A binder for this site on the DUF7508 domain-containing protein from Nitrososphaerota faces a mixed surface. Tryptophan, isoleucine and methionine side chains offer nonpolar area to bury, but they lie among charged and polar groups that give up water at a cost. Here a nanobody (VHH) is varied against that surface, and each mutant is compared with its parent, the best design so far. All structures are modeled, and every verdict on binding is a prediction drawn from them rather than a measurement.

Target sequence: MNSTESGESWSQWLDFDKSNVSSIPECAGVFGMHASMKILFIGSTQNLRNSLLESLSTPCRDKAKRFRYMITESPDEVKAQILKEYIEKHDGKLPLCMERI

Starting nanobody: QLQLVETGGGLVKPGGSLRLSCVVSGFTFDPYYDAWVRQAPGKELEWVSSIDTNTGITYYEDSVKGRFTISTDNAKNTLYLQMSSLKPEDTAVYYCARGYRGDPRRVGTFQHWGQGTQVTVSS

Backbone model:
Amino acid sequence: MNSTESGESWSQWLDFDKSNVSSIPECAGVFGMHASMKILFIGSTQNLRNSLLESLSTPCRDKAKRFRYMITESPDEVKAQILKEYIEKHDGKLPLCMERI
Amino acid sequence: QLQLVETGGGLVKPGGSLRLSCVVSGFTFDPYYDAWVRQAPGKELEWVSSIDTNTGITYYEDSVKGRFTISTDNAKNTLYLQMSSLKPEDTAVYYCARGYRGDPRRVGTFQHWGQGTQVTVSS
Repeated sequence: MNSTESGESWSQWLDFDKSNVSSIPECAGVFGMHASMKILFIGSTQNLRNSLLESLSTPCRDKAKRFRYMITESPDEVKAQILKEYIEKHDGKLPLCMERI
Repeated sequence: QLQLVETGGGLVKPGGSLRLSCVVSGFTFDPYYDAWVRQAPGKELEWVSSIDTNTGITYYEDSVKGRFTISTDNAKNTLYLQMSSLKPEDTAVYYCARGYRGDPRRVGTFQHWGQGTQVTVSS
């Protein structure tokens, strides 16, 4: 149930820890993170591993328990679509860790 | 668009077994619960069983524990309800449903619904 219509494929939800994050390829992509079924962050990056490693010590994002990712050459476009769908499903609200200060 | 379609309902004798299937089309990014909910004639919706598809944890309403088994097959995008030791009081329209947060044992948690399949348990 995790396939996209674009033919690119999302990973399963993985435990958010250094062991799993260190095995992620250094590729462009999109990632999402949650705690207790609540999405905290949706990000795009040119390097999935580095961004997820940074997230382990980033306030708010460091509270995530699970993450998933998709390798893509169009990370900003994929993030925009996922985020648009999230906002439509959640009464116009952003994920908690993406709210402005 | 997310669509859920139930199949596998029918007429079965008391003590019999039946497996319901729910084929899901469309993508869900969020972690989610899948559930079976039923409605007997003249009654309100009654939650039956749920699965947390992120962790695999399953939940059952007390009257179906030990008789019904919820499961998924991710390769086929399909949710199942294996029903055994069926009783006349299990007669209902059975719906599959998907929800995202909240209590997986409450009907109000579920936001996407199939059209239902009739299960009739009668001699």

Residues are numbered sequentially along each chain, not by an antibody scheme. Mutations are always in the nanobody.

## Mutant 1

Asp30 to Gly removes a CDR1 carboxylate that only grazes target Trp13, Ile39, Tyr86, Lys89 and His90. The predicted effect is strongly unfavorable for binding, and no reliable pose emerges. Such light contacts hardly explain the loss, though the charge may matter near target Lys89.

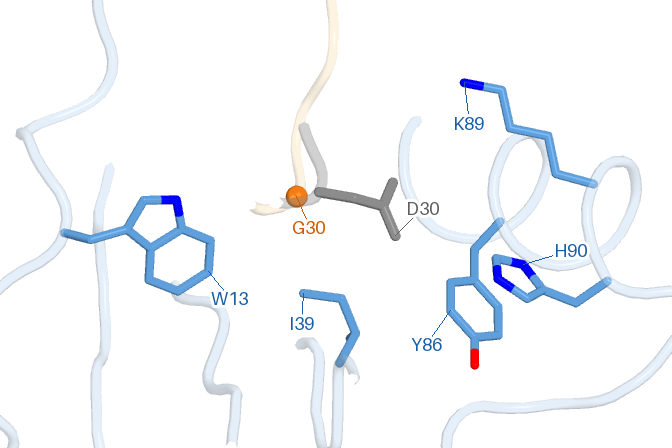
Asp30 to Gly, with the old side chain gray, the new residue orange, and target Trp13, Ile39, Tyr86, Lys89 and His90 blue. In every panel, a dashed line is a polar contact in that particular model; the text follows the consensus of the predictions, so the two can differ.

## Mutant 2

Pro31 to Gly deletes a CDR1 ring that rests against target Trp13, His34, Met37 and Ile39. In short, much worse binding is expected. The nanobody cannot be placed with confidence, perhaps because glycine both empties this patch and loosens the loop.

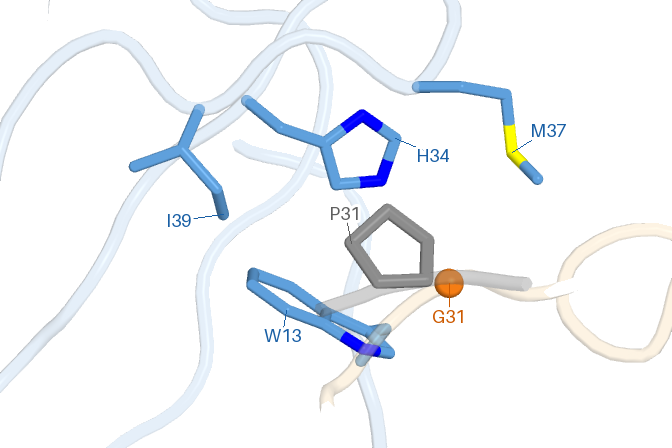
Pro31 to Gly, overlaid on the parent's pose, with target Trp13, His34, Met37 and Ile39.

## Mutant 3

Pro31 to Phe is combined with Tyr100 to Glu and Arg101 to Ser in CDR3. The proline occupies the patch around target Trp13, the tyrosine brushes target Met37 and Lys89, and the arginine lies against target Met37 and Lys38. Once these mutations are made, the modeled interaction is severely undermined. No dependable pose remains, and this mutant alone cannot apportion the blame.

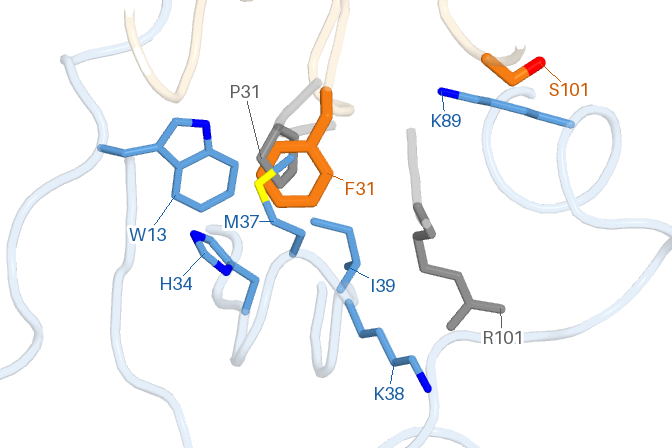
Pro31 to Phe and Arg101 to Ser, near target Trp13, Met37 and Lys38.

## Mutant 4

Asp30 to Met puts a nonpolar chain where the acid skirts target Tyr86, Lys89 and His90. The computed effect is unfavorable, and the binding geometry is uncertain. Since neither glycine nor methionine substitutes, the carboxylate itself probably contributes.

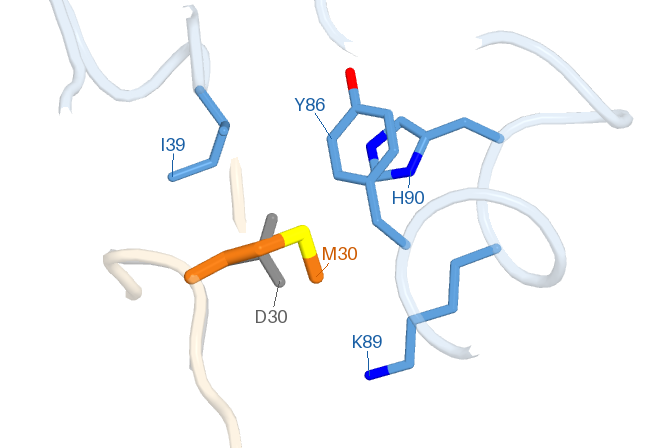
Asp30 to Met, with target Ile39, Tyr86, Lys89 and His90.

## Mutant 5

Asn54 to Gly removes a CDR2 residue's amide side chain; the asparagine contacts target Trp13 and hydrogen-bonds to target His34 and Arg66. The prediction, in brief, is little change, so the parent stays. Glycine barely reaches target Trp13, suggesting that the lost hydrogen bonds are worth little more than bonds to water.

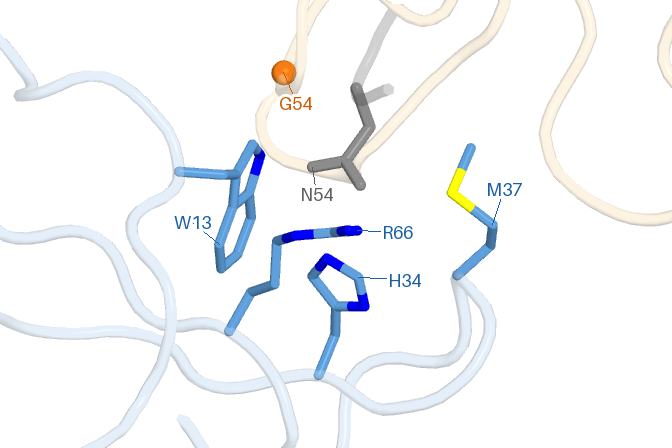
Asn54 to Gly, with target Trp13, His34, Met37 and Arg66.

## Mutant 6

Arg101 to Ser, now alone, removes a cation that leans on target Met37 and Lys38. With this mutation, the predicted interaction is strengthened, and the mutant becomes the parent. Serine makes no lasting contact, while nanobody Asn54 gains packing against target Arg66. The likely benefit is relief of repulsion from target Lys38: a side chain can touch the target and still cost more than it contributes.

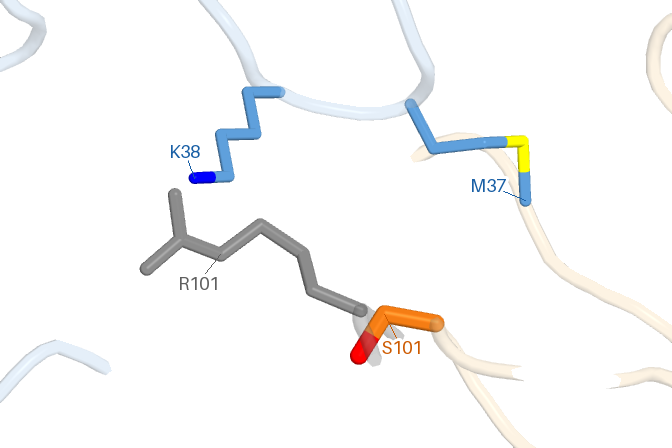
Arg101 to Ser, beside target Met37 and Lys38.

## Mutant 7

Thr28 to Ala and Tyr33 to Ser in CDR1 accompany Thr53 to Leu in CDR2. Thr28 grazes target Arg68, Tyr33 covers target Met37, and Thr53 has no regular partner. The expected effect is highly unfavorable, with no convincing pose. Uncovering the methionine is a plausible cause, but that change is not isolated.

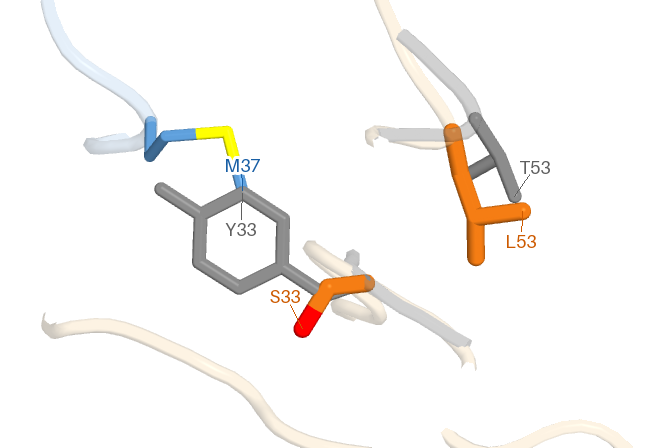
Thr53 to Leu and Tyr33 to Ser, overlaid on the parent's pose, with target Met37.

## Mutant 8

Pro31 to Ala leaves a methyl group where the ring meets target Trp13, His34, Met37 and Ile39. Put briefly, binding is predicted to be far worse. The model finds no settled arrangement. Alanine is less flexible than glycine yet also fails, which points to missing nonpolar volume.

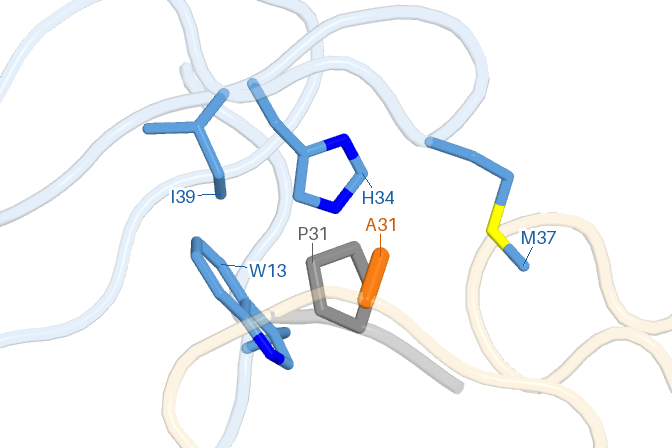
Pro31 to Ala, with target Trp13, His34, Met37 and Ile39.

## Mutant 9

Asp52 to Asn, Thr53 to Asp and Asn54 to Asp redistribute charge along CDR2. In the parent, Asp52 just reaches target Met37, Thr53 lacks a steady contact, and Asn54 engages target Trp13, His34 and Arg66. Once all three are made, the modeled interaction is stronger, and they are carried forward.

Asp54 keeps the hydrogen bond to target His34 and forms a salt bridge with target Arg66. Asn52 settles against target Met37, Asp53 brushes target Trp13, and nanobody Asp30 now presses on target Tyr86. The new ion pair is an attractive explanation, although no single mutation can take the credit.

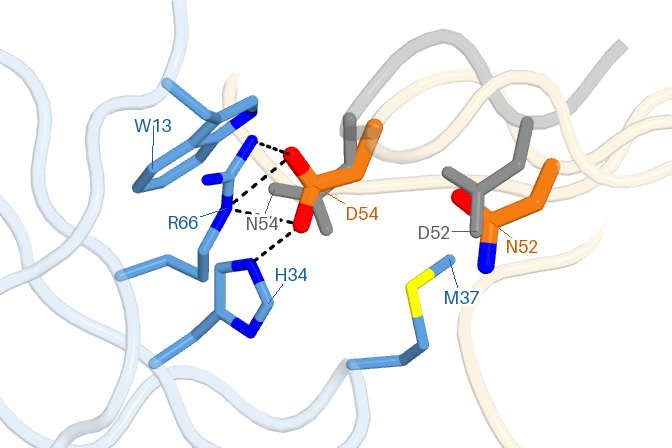
Asn54 to Asp and Asp52 to Asn, with target Trp13, His34, Met37 and Arg66.

## Mutant 10

Phe29 to Leu replaces a CDR1 ring nestled among target Trp10, Gly32, Ile39, Ile42, Arg68 and Ile82. The predicted effect is strongly unfavorable. Leucine retains most of these neighbors and the backbone hydrogen bond to target Arg68, but loses packing against that arginine. A smaller, branched chain presumably fills the pocket less well than a flat ring.

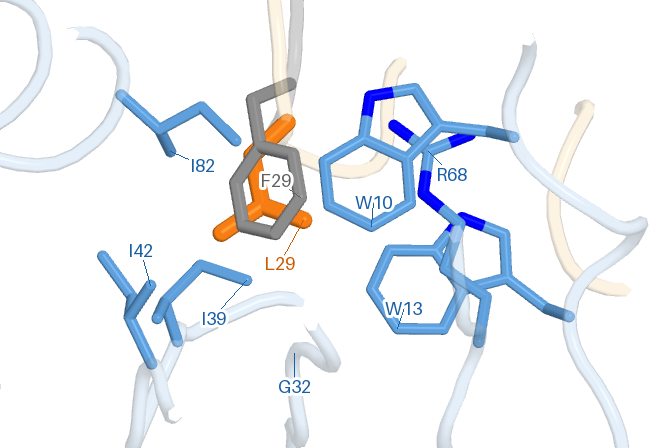
Phe29 to Leu, among target Trp10, Ile39, Ile42, Arg68 and Ile82.

## Mutant 11

Tyr33 to Phe takes the hydroxyl off the ring lying on target Met37. In short, no real change in binding is expected, and tyrosine is kept. Phenylalanine makes the same contact, so the hydroxyl appears dispensable.

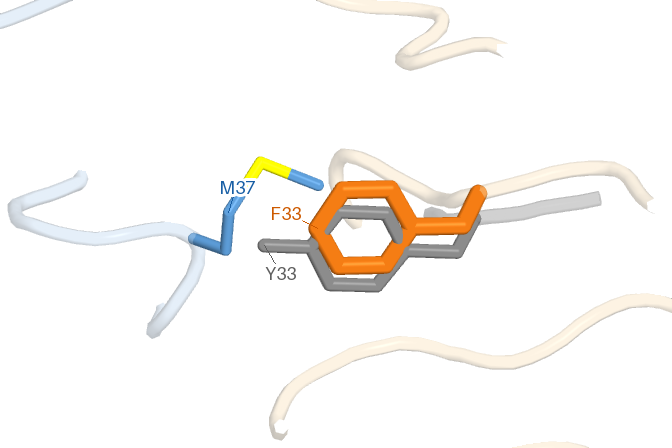
Tyr33 to Phe, beside target Met37.

## Mutant 12

Thr28 to Glu, Phe29 to Tyr and Pro31 to Tyr all enlarge CDR1 side chains. The threonine skims target Arg68 and Lys89, the phenylalanine fills the pocket by target Ile42, and the proline sits by target Trp13. With these mutations, the computed interaction is badly undermined, and no credible pose is found. Crowding or a buried hydroxyl could be responsible, but the effects cannot be separated.

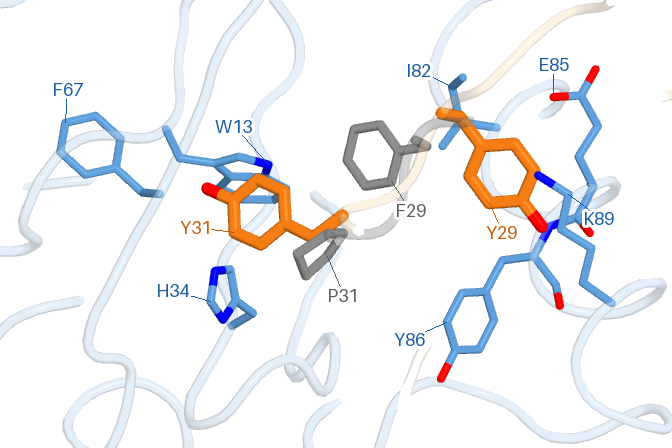
Phe29 to Tyr and Pro31 to Tyr, overlaid on the parent's pose, near target Trp13, His34, Ile82 and Tyr86.

## Mutant 13

Asn52 to Val exchanges an amide touching target Met37 for a branched hydrocarbon. The modeled effect is unfavorable for binding. Valine still meets the methionine, so the contacts leave this loss unexplained.

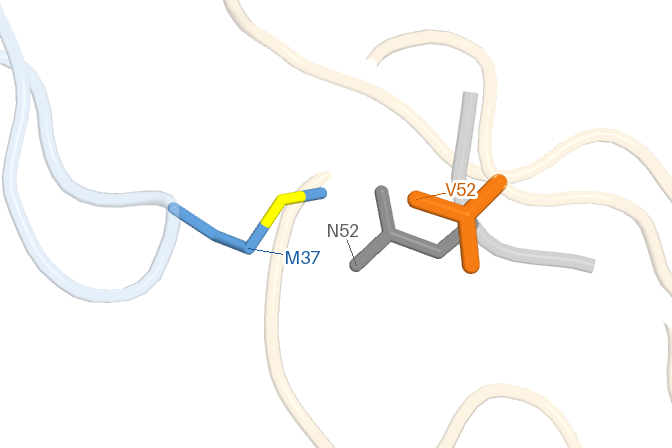
Asn52 to Val, beside target Met37.

## Mutant 14

Tyr100 to Phe removes the hydroxyl from a CDR3 ring that now lies along target Lys89. The forecast is essentially unchanged binding, and the parent stands. The lysine contact persists, apparently needing only the ring.

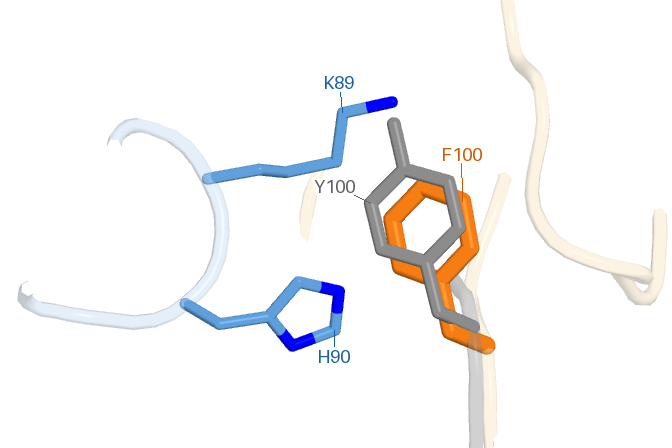
Tyr100 to Phe, with target Lys89 and His90.

## Mutant 15

Pro31 to Phe, this time by itself, alters the residue facing target Trp13, His34, Met37 and Ile39. Once it is made, the predicted interaction is greatly weakened. No trustworthy pose results, probably because the phenyl group exceeds the available space.

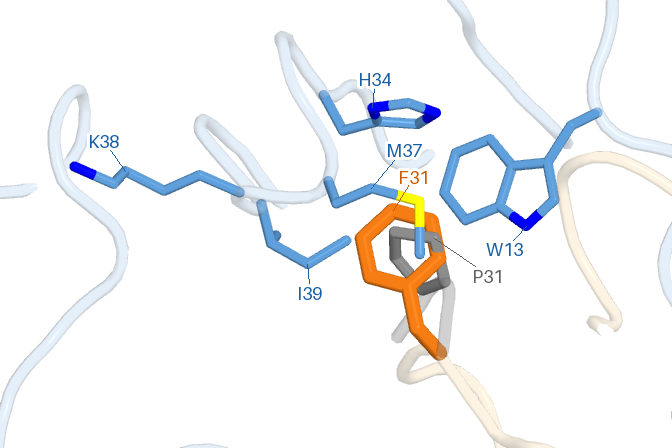
Pro31 to Phe, with target Trp13, His34, Met37, Lys38 and Ile39.

## Mutant 16

Pro31 to Val replaces the ring against those same four target residues with a branched side chain. The predicted effect is favorable, and this mutant becomes the parent. Valine keeps all four contacts. Elsewhere in CDR1, Phe27 gains target Met1, Thr28 gains target Glu85, and Phe29 gains target Trp13 while losing its backbone hydrogen bond to target Arg68.

Valine, like proline, has three side-chain carbons. It plausibly supplies the volume that glycine and alanine lack without the bulk of phenylalanine, while letting the loop adjust.

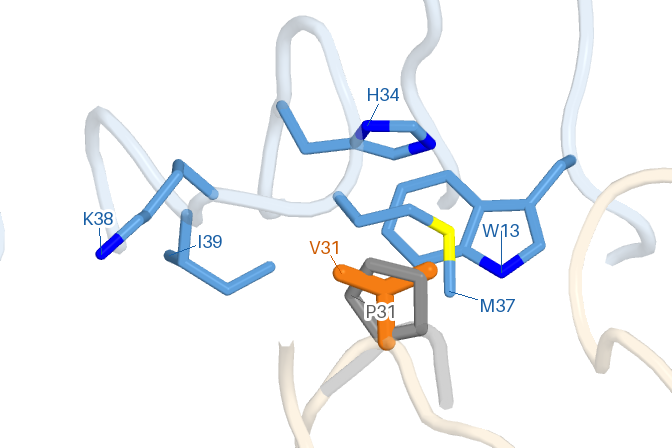
Pro31 to Val, with target Trp13, His34, Met37, Lys38 and Ile39.

## Mutant 17

Val31 to Asn, Asn52 to Tyr and Asp54 to Ile alter two residues touching target Met37 and the acid paired with target Arg66. In brief, far worse binding is expected, and the pose is unresolved. Polarity at 31, bulk at 52 and the lost charge at 54 may each contribute.

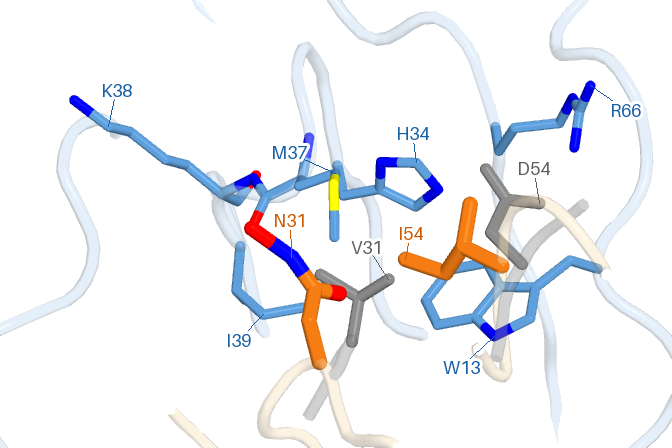
Asp54 to Ile and Val31 to Asn, near target Trp13, His34, Met37 and Arg66.

## Mutant 18

Phe27 to Tyr, Phe29 to Ala and Asn52 to Asp come together. Phe27 contacts target Met1 and Asn2, Phe29 fills its pocket, and Asn52 meets target Met37. Once these are made, the modeled interaction is undermined, and the parent is retained.

Ala29 packs only against target Ile42, though its backbone hydrogen-bonds to target Arg68, and Asp52 has no stable contact. Tyr27 reaches target Met1, Thr4, Gln81 and Ile82. That rearrangement may partly offset the emptied pocket, since the loss is milder than for Phe29 to Leu.

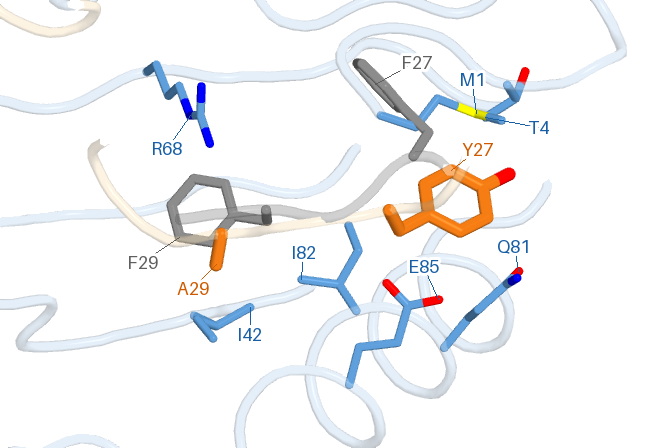
Phe29 to Ala and Phe27 to Tyr, near target Met1, Ile42, Arg68 and Ile82.

## What the target asks of a binder

The best design is mutant 16, which carries Pro31 to Val, Asp52 to Asn, Thr53 to Asp, Asn54 to Asp and Arg101 to Ser. It is predicted to bind far better than the start, and its interface is modeled with moderate confidence.

Final nanobody: QLQLVETGGGLVKPGGSLRLSCVVSGFTFDVYYDAWVRQAPGKELEWVSSINDDTGITYYEDSVKGRFTISTDNAKNTLYLQMSSLKPEDTAVYYCARGYSGDPRRVGTFQHWGQGTQVTVSS

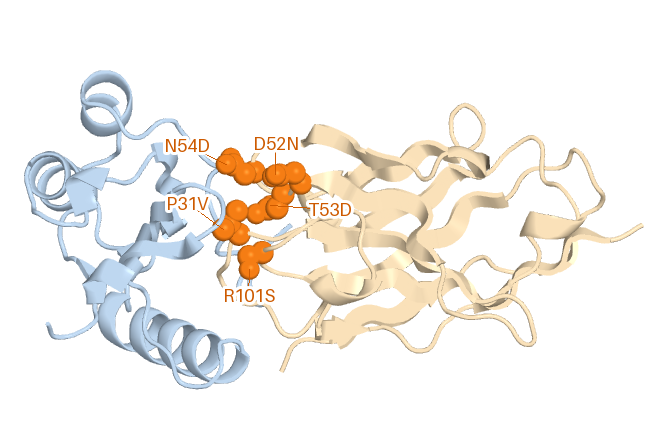
The whole final complex, with the target pale blue, the nanobody pale orange, and side chains that differ from the start as orange spheres.

The predictions favor an interface centered on CDR1. Position 29 prefers phenylalanine in the pocket lined by target Trp10, Ile39, Ile42 and Ile82, and position 31 a compact nonpolar side chain, valine being the best tried. Position 30 prefers aspartate, which in the final model forms a salt bridge with target Lys89 and a hydrogen bond with target His90. In CDR2, the favored combination is Asn52, Asp53 and Asp54, with the last paired to target Arg66. Tyrosine and phenylalanine serve about equally at 33 and 100.

The same predictions advise against arginine at 101 beside target Lys38, a smaller side chain at 29, a tiny or aromatic one at 31, valine at 52, and removal of the acid at 30.